Our target is a DUF4142 domain-containing protein from Methylocystis bryophila, or possibly one domain of it. The site is a largely helical surface, mixing polar side chains with leucines and isoleucines. Our binder is a nanobody, numbered sequentially along its chain. Every structure and binding outcome here is a prediction, with no measurement behind it.

Target: MKTSAAILTCLVFALPAYAGTSAMESSGVNSVLNLSPSSQDFVNEAAIADQFEIESGQLAQTKGDASDKTFAQHIITDHQKSYSQLKGIDPNAPNALDSSKRKMLDELARLSGSDFSKQFRRDQINAHKEAISLFRRYSEKGDNEQLKNFAAKALPELERHLQLADTLR

Starting nanobody: EVQLVESGGGLVQAGGSLRLFCAASGFTFSNNANAWLRQAPGKRREWVALILFLNTTYYADSVKDRFTISRDNAKNTVSLQMNSLKPEDTAIYFCARLNSLDFDLWGQGTQVTVSS

At the outset, the nanobody's CDR2 loop lies around target Glu55 and Gln58, while CDR3 sits near target Gln61 and Gln73. This design is our first lead, and the mutations are all in the nanobody.

We begin with Ser100 to Gly, in CDR3, and the prediction for binding is unfavorable. The serine rests against target Gln73 and Ile76, and its backbone hydrogen-bonds to Gln61. With glycine, no reliable pose emerges, perhaps because the loop loosens. We keep the starting design.

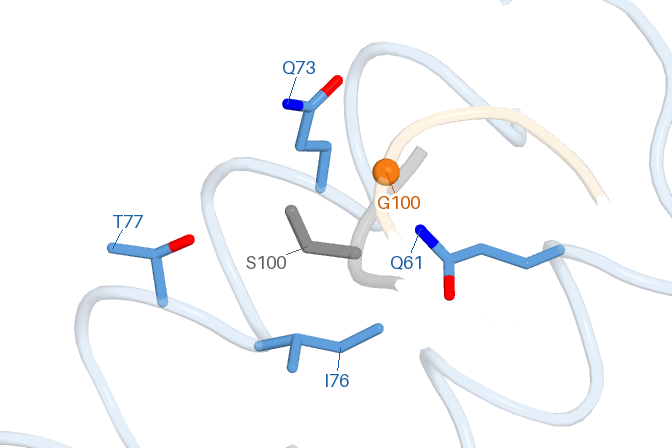
Ser100 to Gly near target Gln61, Gln73 and Ile76, with the old side chain gray, the new orange and target residues blue. Each close-up shows one of several predicted models, with close polar atoms joined by dashes; the description keeps to bonds found in a majority of the models.

Relative to the current lead, Ser100 to Gly with Asp102 to Gly is predicted to favor complex formation. Gly100 keeps the backbone bond to target Gln61 but gives up the serine's packing. Binder position 102 only grazes Gln61, before and after. Since Gly100 alone fares worse, the second mutation makes the difference here, possibly by removing a charge or letting the loop bend. We carry both forward.

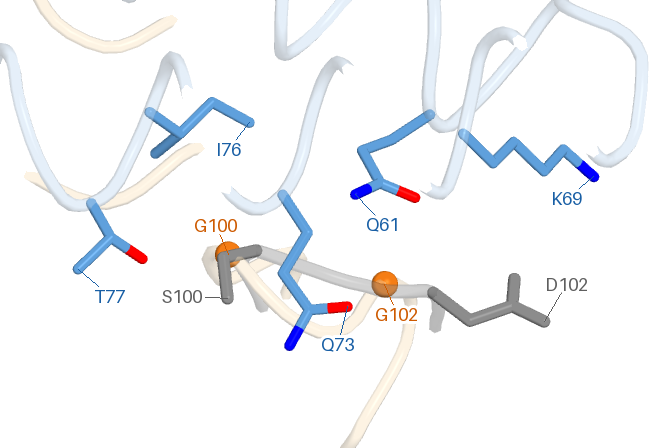
Ser100 to Gly and Asp102 to Gly, with target Gln61, Lys69, Gln73 and Ile76.

Think of Phe53 to Met, in CDR2, as a large downgrade to predicted binding. The ring lies against target Ile54 and Tyr83, and the backbone bonds to Gln58. The methionine mutant finds no convincing pose, so a flexible hydrophobic chain seems a poor substitute. Phenylalanine stays.

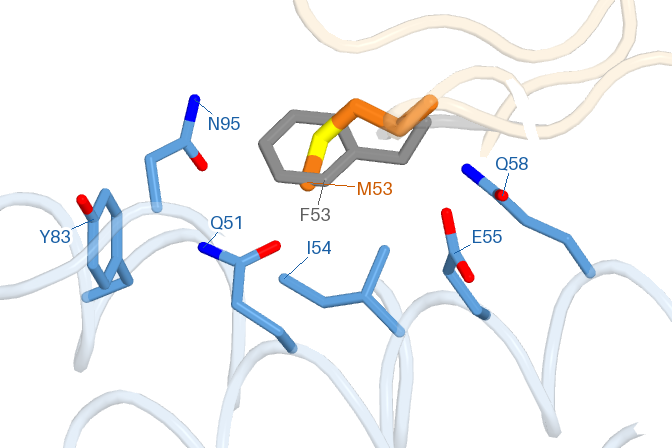
Phe53 to Met among target Gln51, Ile54, Gln58 and Tyr83.

In the calculation, Asn99 to Thr appears to boost binding greatly. This CDR3 residue only brushes target Gln61, and as threonine it also brushes Ile76. Over in CDR2, binder Phe53 gains packing on target Gln51 and Glu55. The branched side chain may shape CDR3 and reseat the nanobody, though local contacts hardly explain the gain. This becomes the current lead.

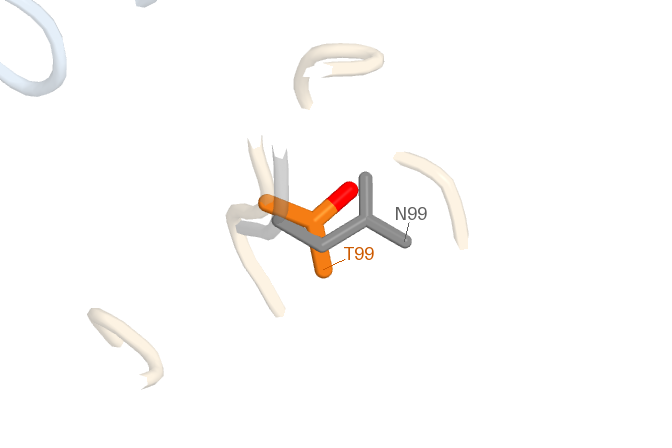
Asn99 to Thr, with no target residue close enough to draw.

For Leu52 to Gly with Leu98 to Met, the computed call on binding is strongly unfavorable. In the lead, binder Leu52 in CDR2 leans on target Glu55, and binder Leu98 in CDR3 on target Gln58 and Gln61. The mutant has no dependable pose. Disturbing both supports may be too much, but we cannot divide the blame. We keep both leucines.

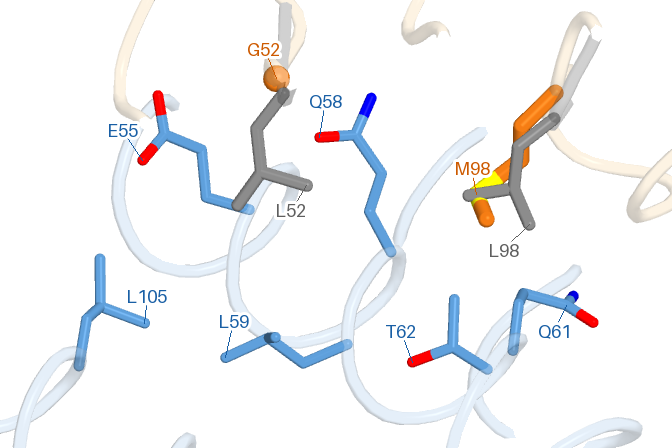
Leu52 to Gly and Leu98 to Met, with target Glu55, Gln58, Leu59 and Gln61.

Against the current lead, Phe53 to Asn seems, in the model, to favor the complex. We lose the ring's packing on target Gln51, Glu55 and Tyr83, while keeping the Ile54 contact and the backbone bond to Gln58. Asparagine adds a hydrogen bond to target Gln51 and a backbone bond to Glu55. Binder Leu52 now reaches target Leu59, and binder Leu54 reaches target Ala96 and Leu97. A short amide plausibly suits this polar patch and lets the loop settle. We adopt it.

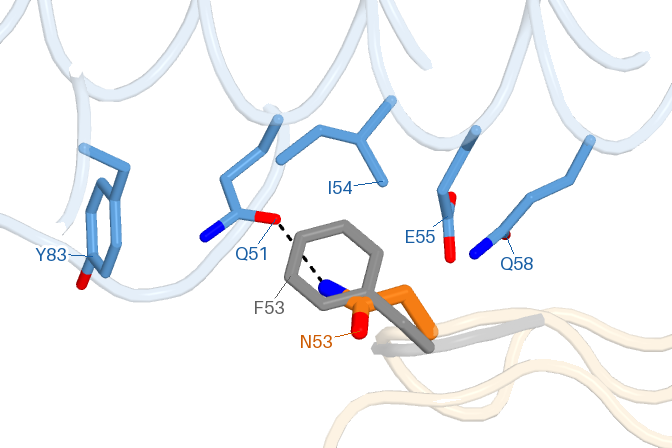
Phe53 to Asn beside target Gln51, Ile54, Glu55 and Gln58.

Consider Asn32 to Ile with Asn55 to Tyr a downgrade to expected binding. Binder position 32, in CDR1, stays at the fringe of target Gln58, and binder position 55, in CDR2, at the fringe of target Glu55. Meanwhile binder Leu52 loses target Leu59, and binder Asn53 loses target Ile54 and its backbone bond to Glu55. The added bulk may unsettle CDR2, so we drop the pair.

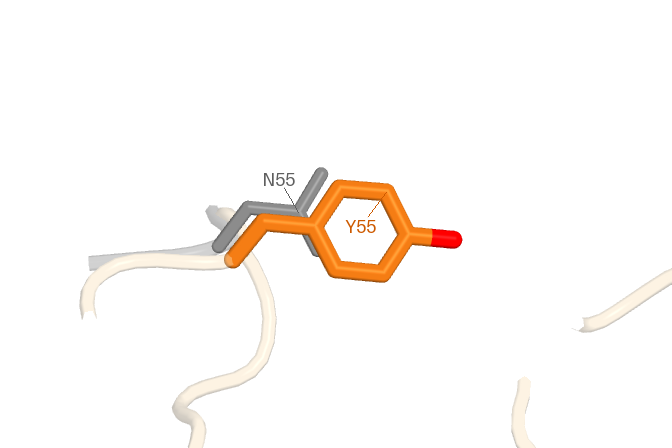
Asn55 to Tyr, with no target residue near enough to show.

Going by the prediction, Tyr58 to His, in CDR2, compromises binding severely. The tyrosine spans target Leu59, Leu105, Asp106 and Ala109, hydrogen-bonding to Asp106. Histidine retains only Leu59 and Ala109, and binder Asn53 loses its backbone bond to target Glu55. The smaller, more polar ring probably cannot cover this largely hydrophobic patch. Tyrosine stays.

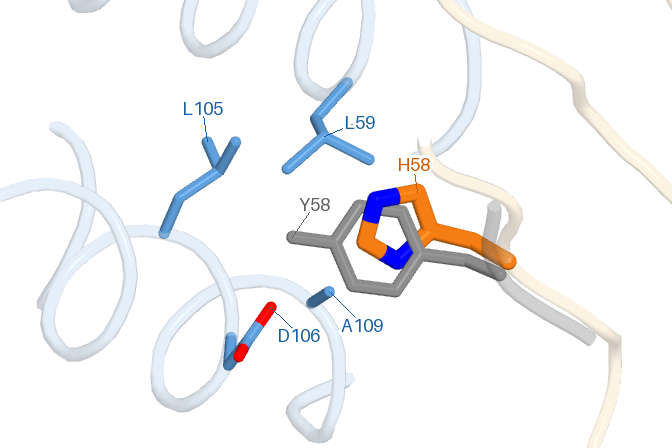
Tyr58 to His facing target Leu59, Leu105, Asp106 and Ala109.

When we evaluate Ala33 to Trp with Leu54 to Met, the binding prediction is strongly unfavorable. The CDR1 alanine sits against target Gln58. The CDR2 leucine nestles among target Gln51, Glu55 and the loop from Asn95 to Leu97. No trustworthy pose survives. Tryptophan could crowd the helix, or methionine could fit the leucine's niche badly. We take neither.

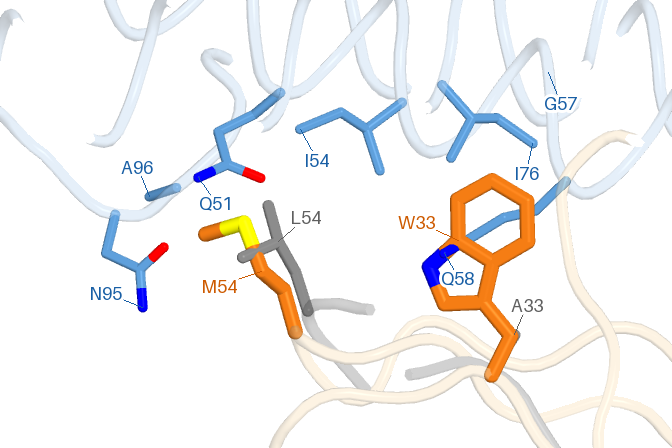
Ala33 to Trp and Leu54 to Met, laid onto the earlier pose, with target Gln51, Ile54, Gln58 and Asn95.

Compared with the current lead, Leu50 to Gly is predicted to leave complex formation about unchanged. This CDR2 position loses its contact with target Thr62, and its neighbors adjust. Binder Tyr58 leaves target Leu105 and swaps its hydrogen bond from Asp106 to Thr62. Binder Leu54 trades packing on target Glu55 for a backbone bond to Arg102, and binder Leu52 picks up target Gln58. Gains and losses apparently cancel, and the lead stands.

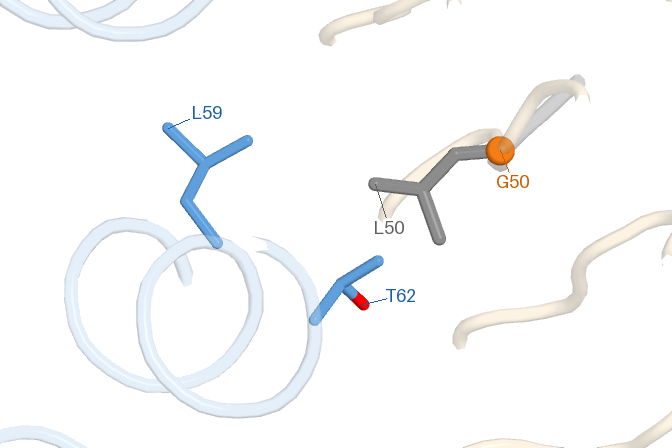
Leu50 to Gly near target Leu59 and Thr62.

Think of Leu98 to Asp with Gly100 to Glu as a steep downgrade in modelled binding. The nanobody changes pose, and these CDR3 positions leave target Gln58 and Gln61. Asp98 forms a salt bridge with target Lys63 and a hydrogen bond to Ser112, while Glu100 meets target Asp65 and bonds to Lys63, backbone to backbone. The original seat may not tolerate this much negative charge. We discard both.

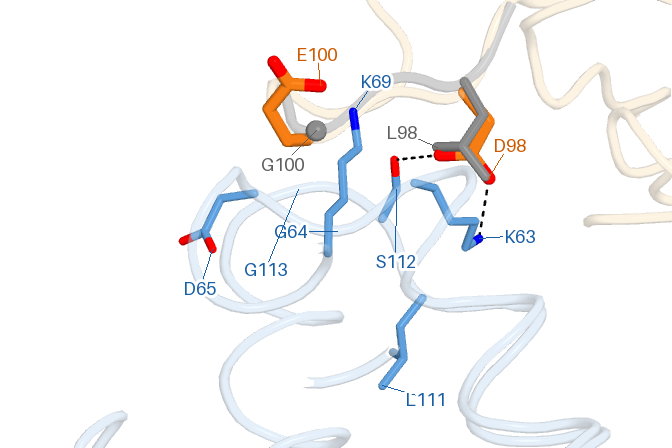
Leu98 to Asp and Gly100 to Glu, with the old binder laid onto the new pose, near target Lys63, Asp65 and Ser112.

By the calculation, Asn32 to Phe with Asn53 to His appears to compromise binding badly. Phe32 makes no lasting target contact. His53 hydrogen-bonds to target Gln51 and Gln58 and packs on Ile54 and Glu55, but lacks the asparagine's backbone bonds. Binder Leu52 also loses target Leu59, and binder Phe103 loses target Thr62. Either ring might disturb the fit, and we keep the asparagines.

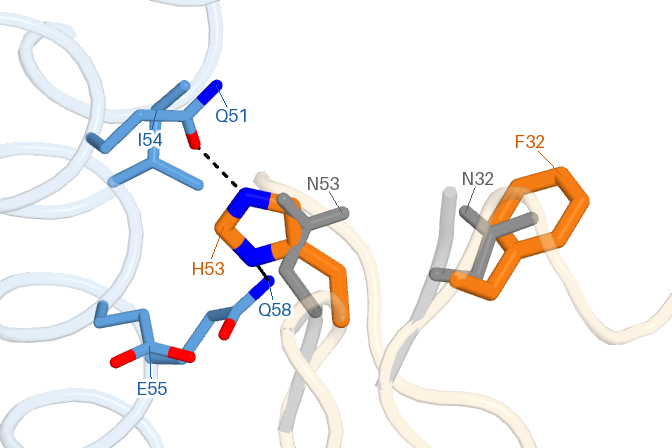
Asn32 to Phe and Asn53 to His, with the old binder laid onto the new pose, beside target Gln51, Ile54, Glu55 and Gln58.

For Leu52 to Glu with Thr56 to Gly, the predicted verdict on binding is strongly unfavorable. In the lead, both CDR2 residues engage target Glu55, the threonine by a hydrogen bond, and the leucine also touches target Leu59. In the mutant, the pose changes and neither holds a steady contact. Charge repulsion and the lost bond are both plausible causes. The lead stays.

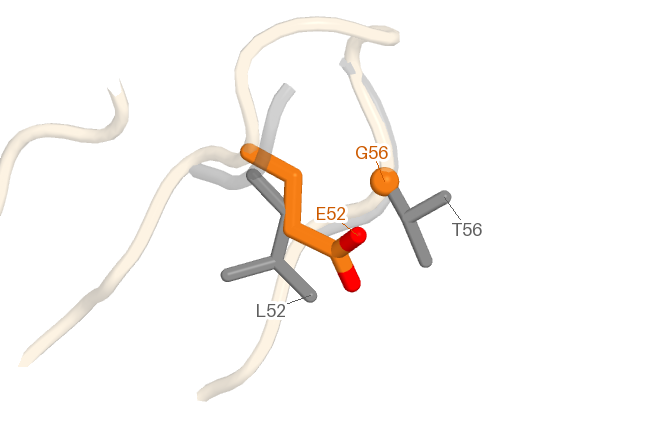
Leu52 to Glu and Thr56 to Gly, with the old binder laid onto the new pose and no target residue in drawing range.

Relative to the current lead, Leu98 to Tyr is expected to disfavor the complex strongly. The ring keeps target Gln61 but exchanges Gln58 for Ile76. Binder Gly100 moves its backbone bond from target Gln61 to Gln73, and binder Leu101 loses Gln73. CDR2 contacts shift too. Tyrosine looks too bulky to preserve CDR3's seating, so we retain leucine.

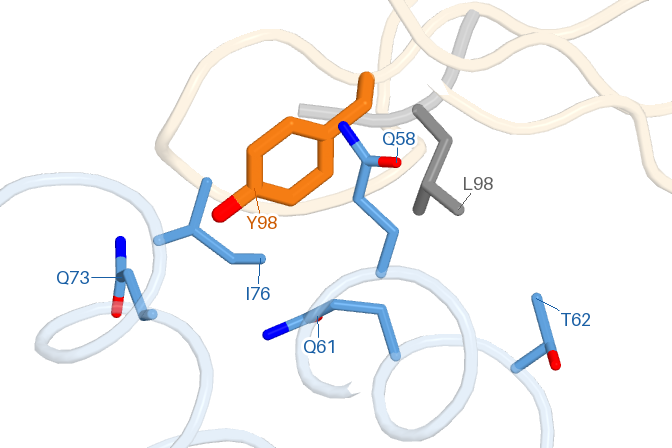
Leu98 to Tyr among target Gln58, Gln61, Gln73 and Ile76.

Think of Thr56 to His, in CDR2, as an upgrade to predicted binding. Threonine hydrogen-bonds to target Glu55. Histidine keeps that bond, adds one to target Arg102, and packs on both and on Leu97. Binder Asn53 gains packing on target Gln58, losing Ile54 and its backbone bond to Glu55. A ring that can both donate and accept hydrogen bonds plausibly suits this acid and base pairing. We keep it.

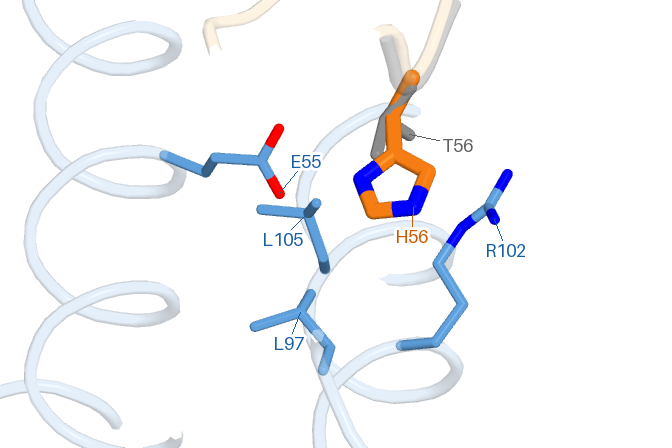
Thr56 to His with target Glu55, Leu97 and Arg102.

That gives us our best design, carrying Phe53 to Asn, Thr56 to His, Asn99 to Thr, Ser100 to Gly and Asp102 to Gly. Its predicted binding is far better than the start's, with a confidently modelled interface.

Final nanobody: EVQLVESGGGLVQAGGSLRLFCAASGFTFSNNANAWLRQAPGKRREWVALILNLNHTYYADSVKDRFTISRDNAKNTVSLQMNSLKPEDTAIYFCARLTGLGFDLWGQGTQVTVSS

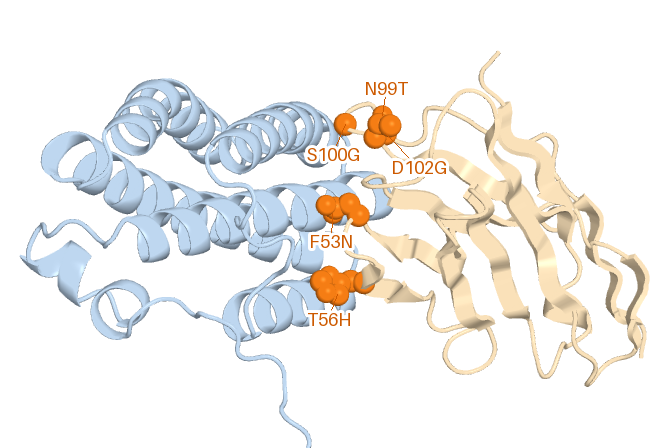
The whole final complex, with the target pale blue, the binder pale orange and side chains differing from the start as orange spheres.

So what does this target want? In CDR2, the predictions favor a short amide at binder position 53 for target Gln51, histidine at 56 bridging target Glu55 and Arg102, and tyrosine at 58 covering target Leu59, Leu105 and Ala109. Binder Leu52 and Leu54 pack around target Glu55, though neither is tested alone, while binder Leu50 seems dispensable.

In CDR3, they favor leucine at 98 against target Gln58 and Gln61, threonine at 99, and glycine at 100 only alongside glycine at 102. They argue against methionine at binder position 53, histidine at 58 and tyrosine at 98. More tentatively, since these changes come in pairs, they warn against bulk at binder positions 32 and 33, and against acids at 52, 98 and 100.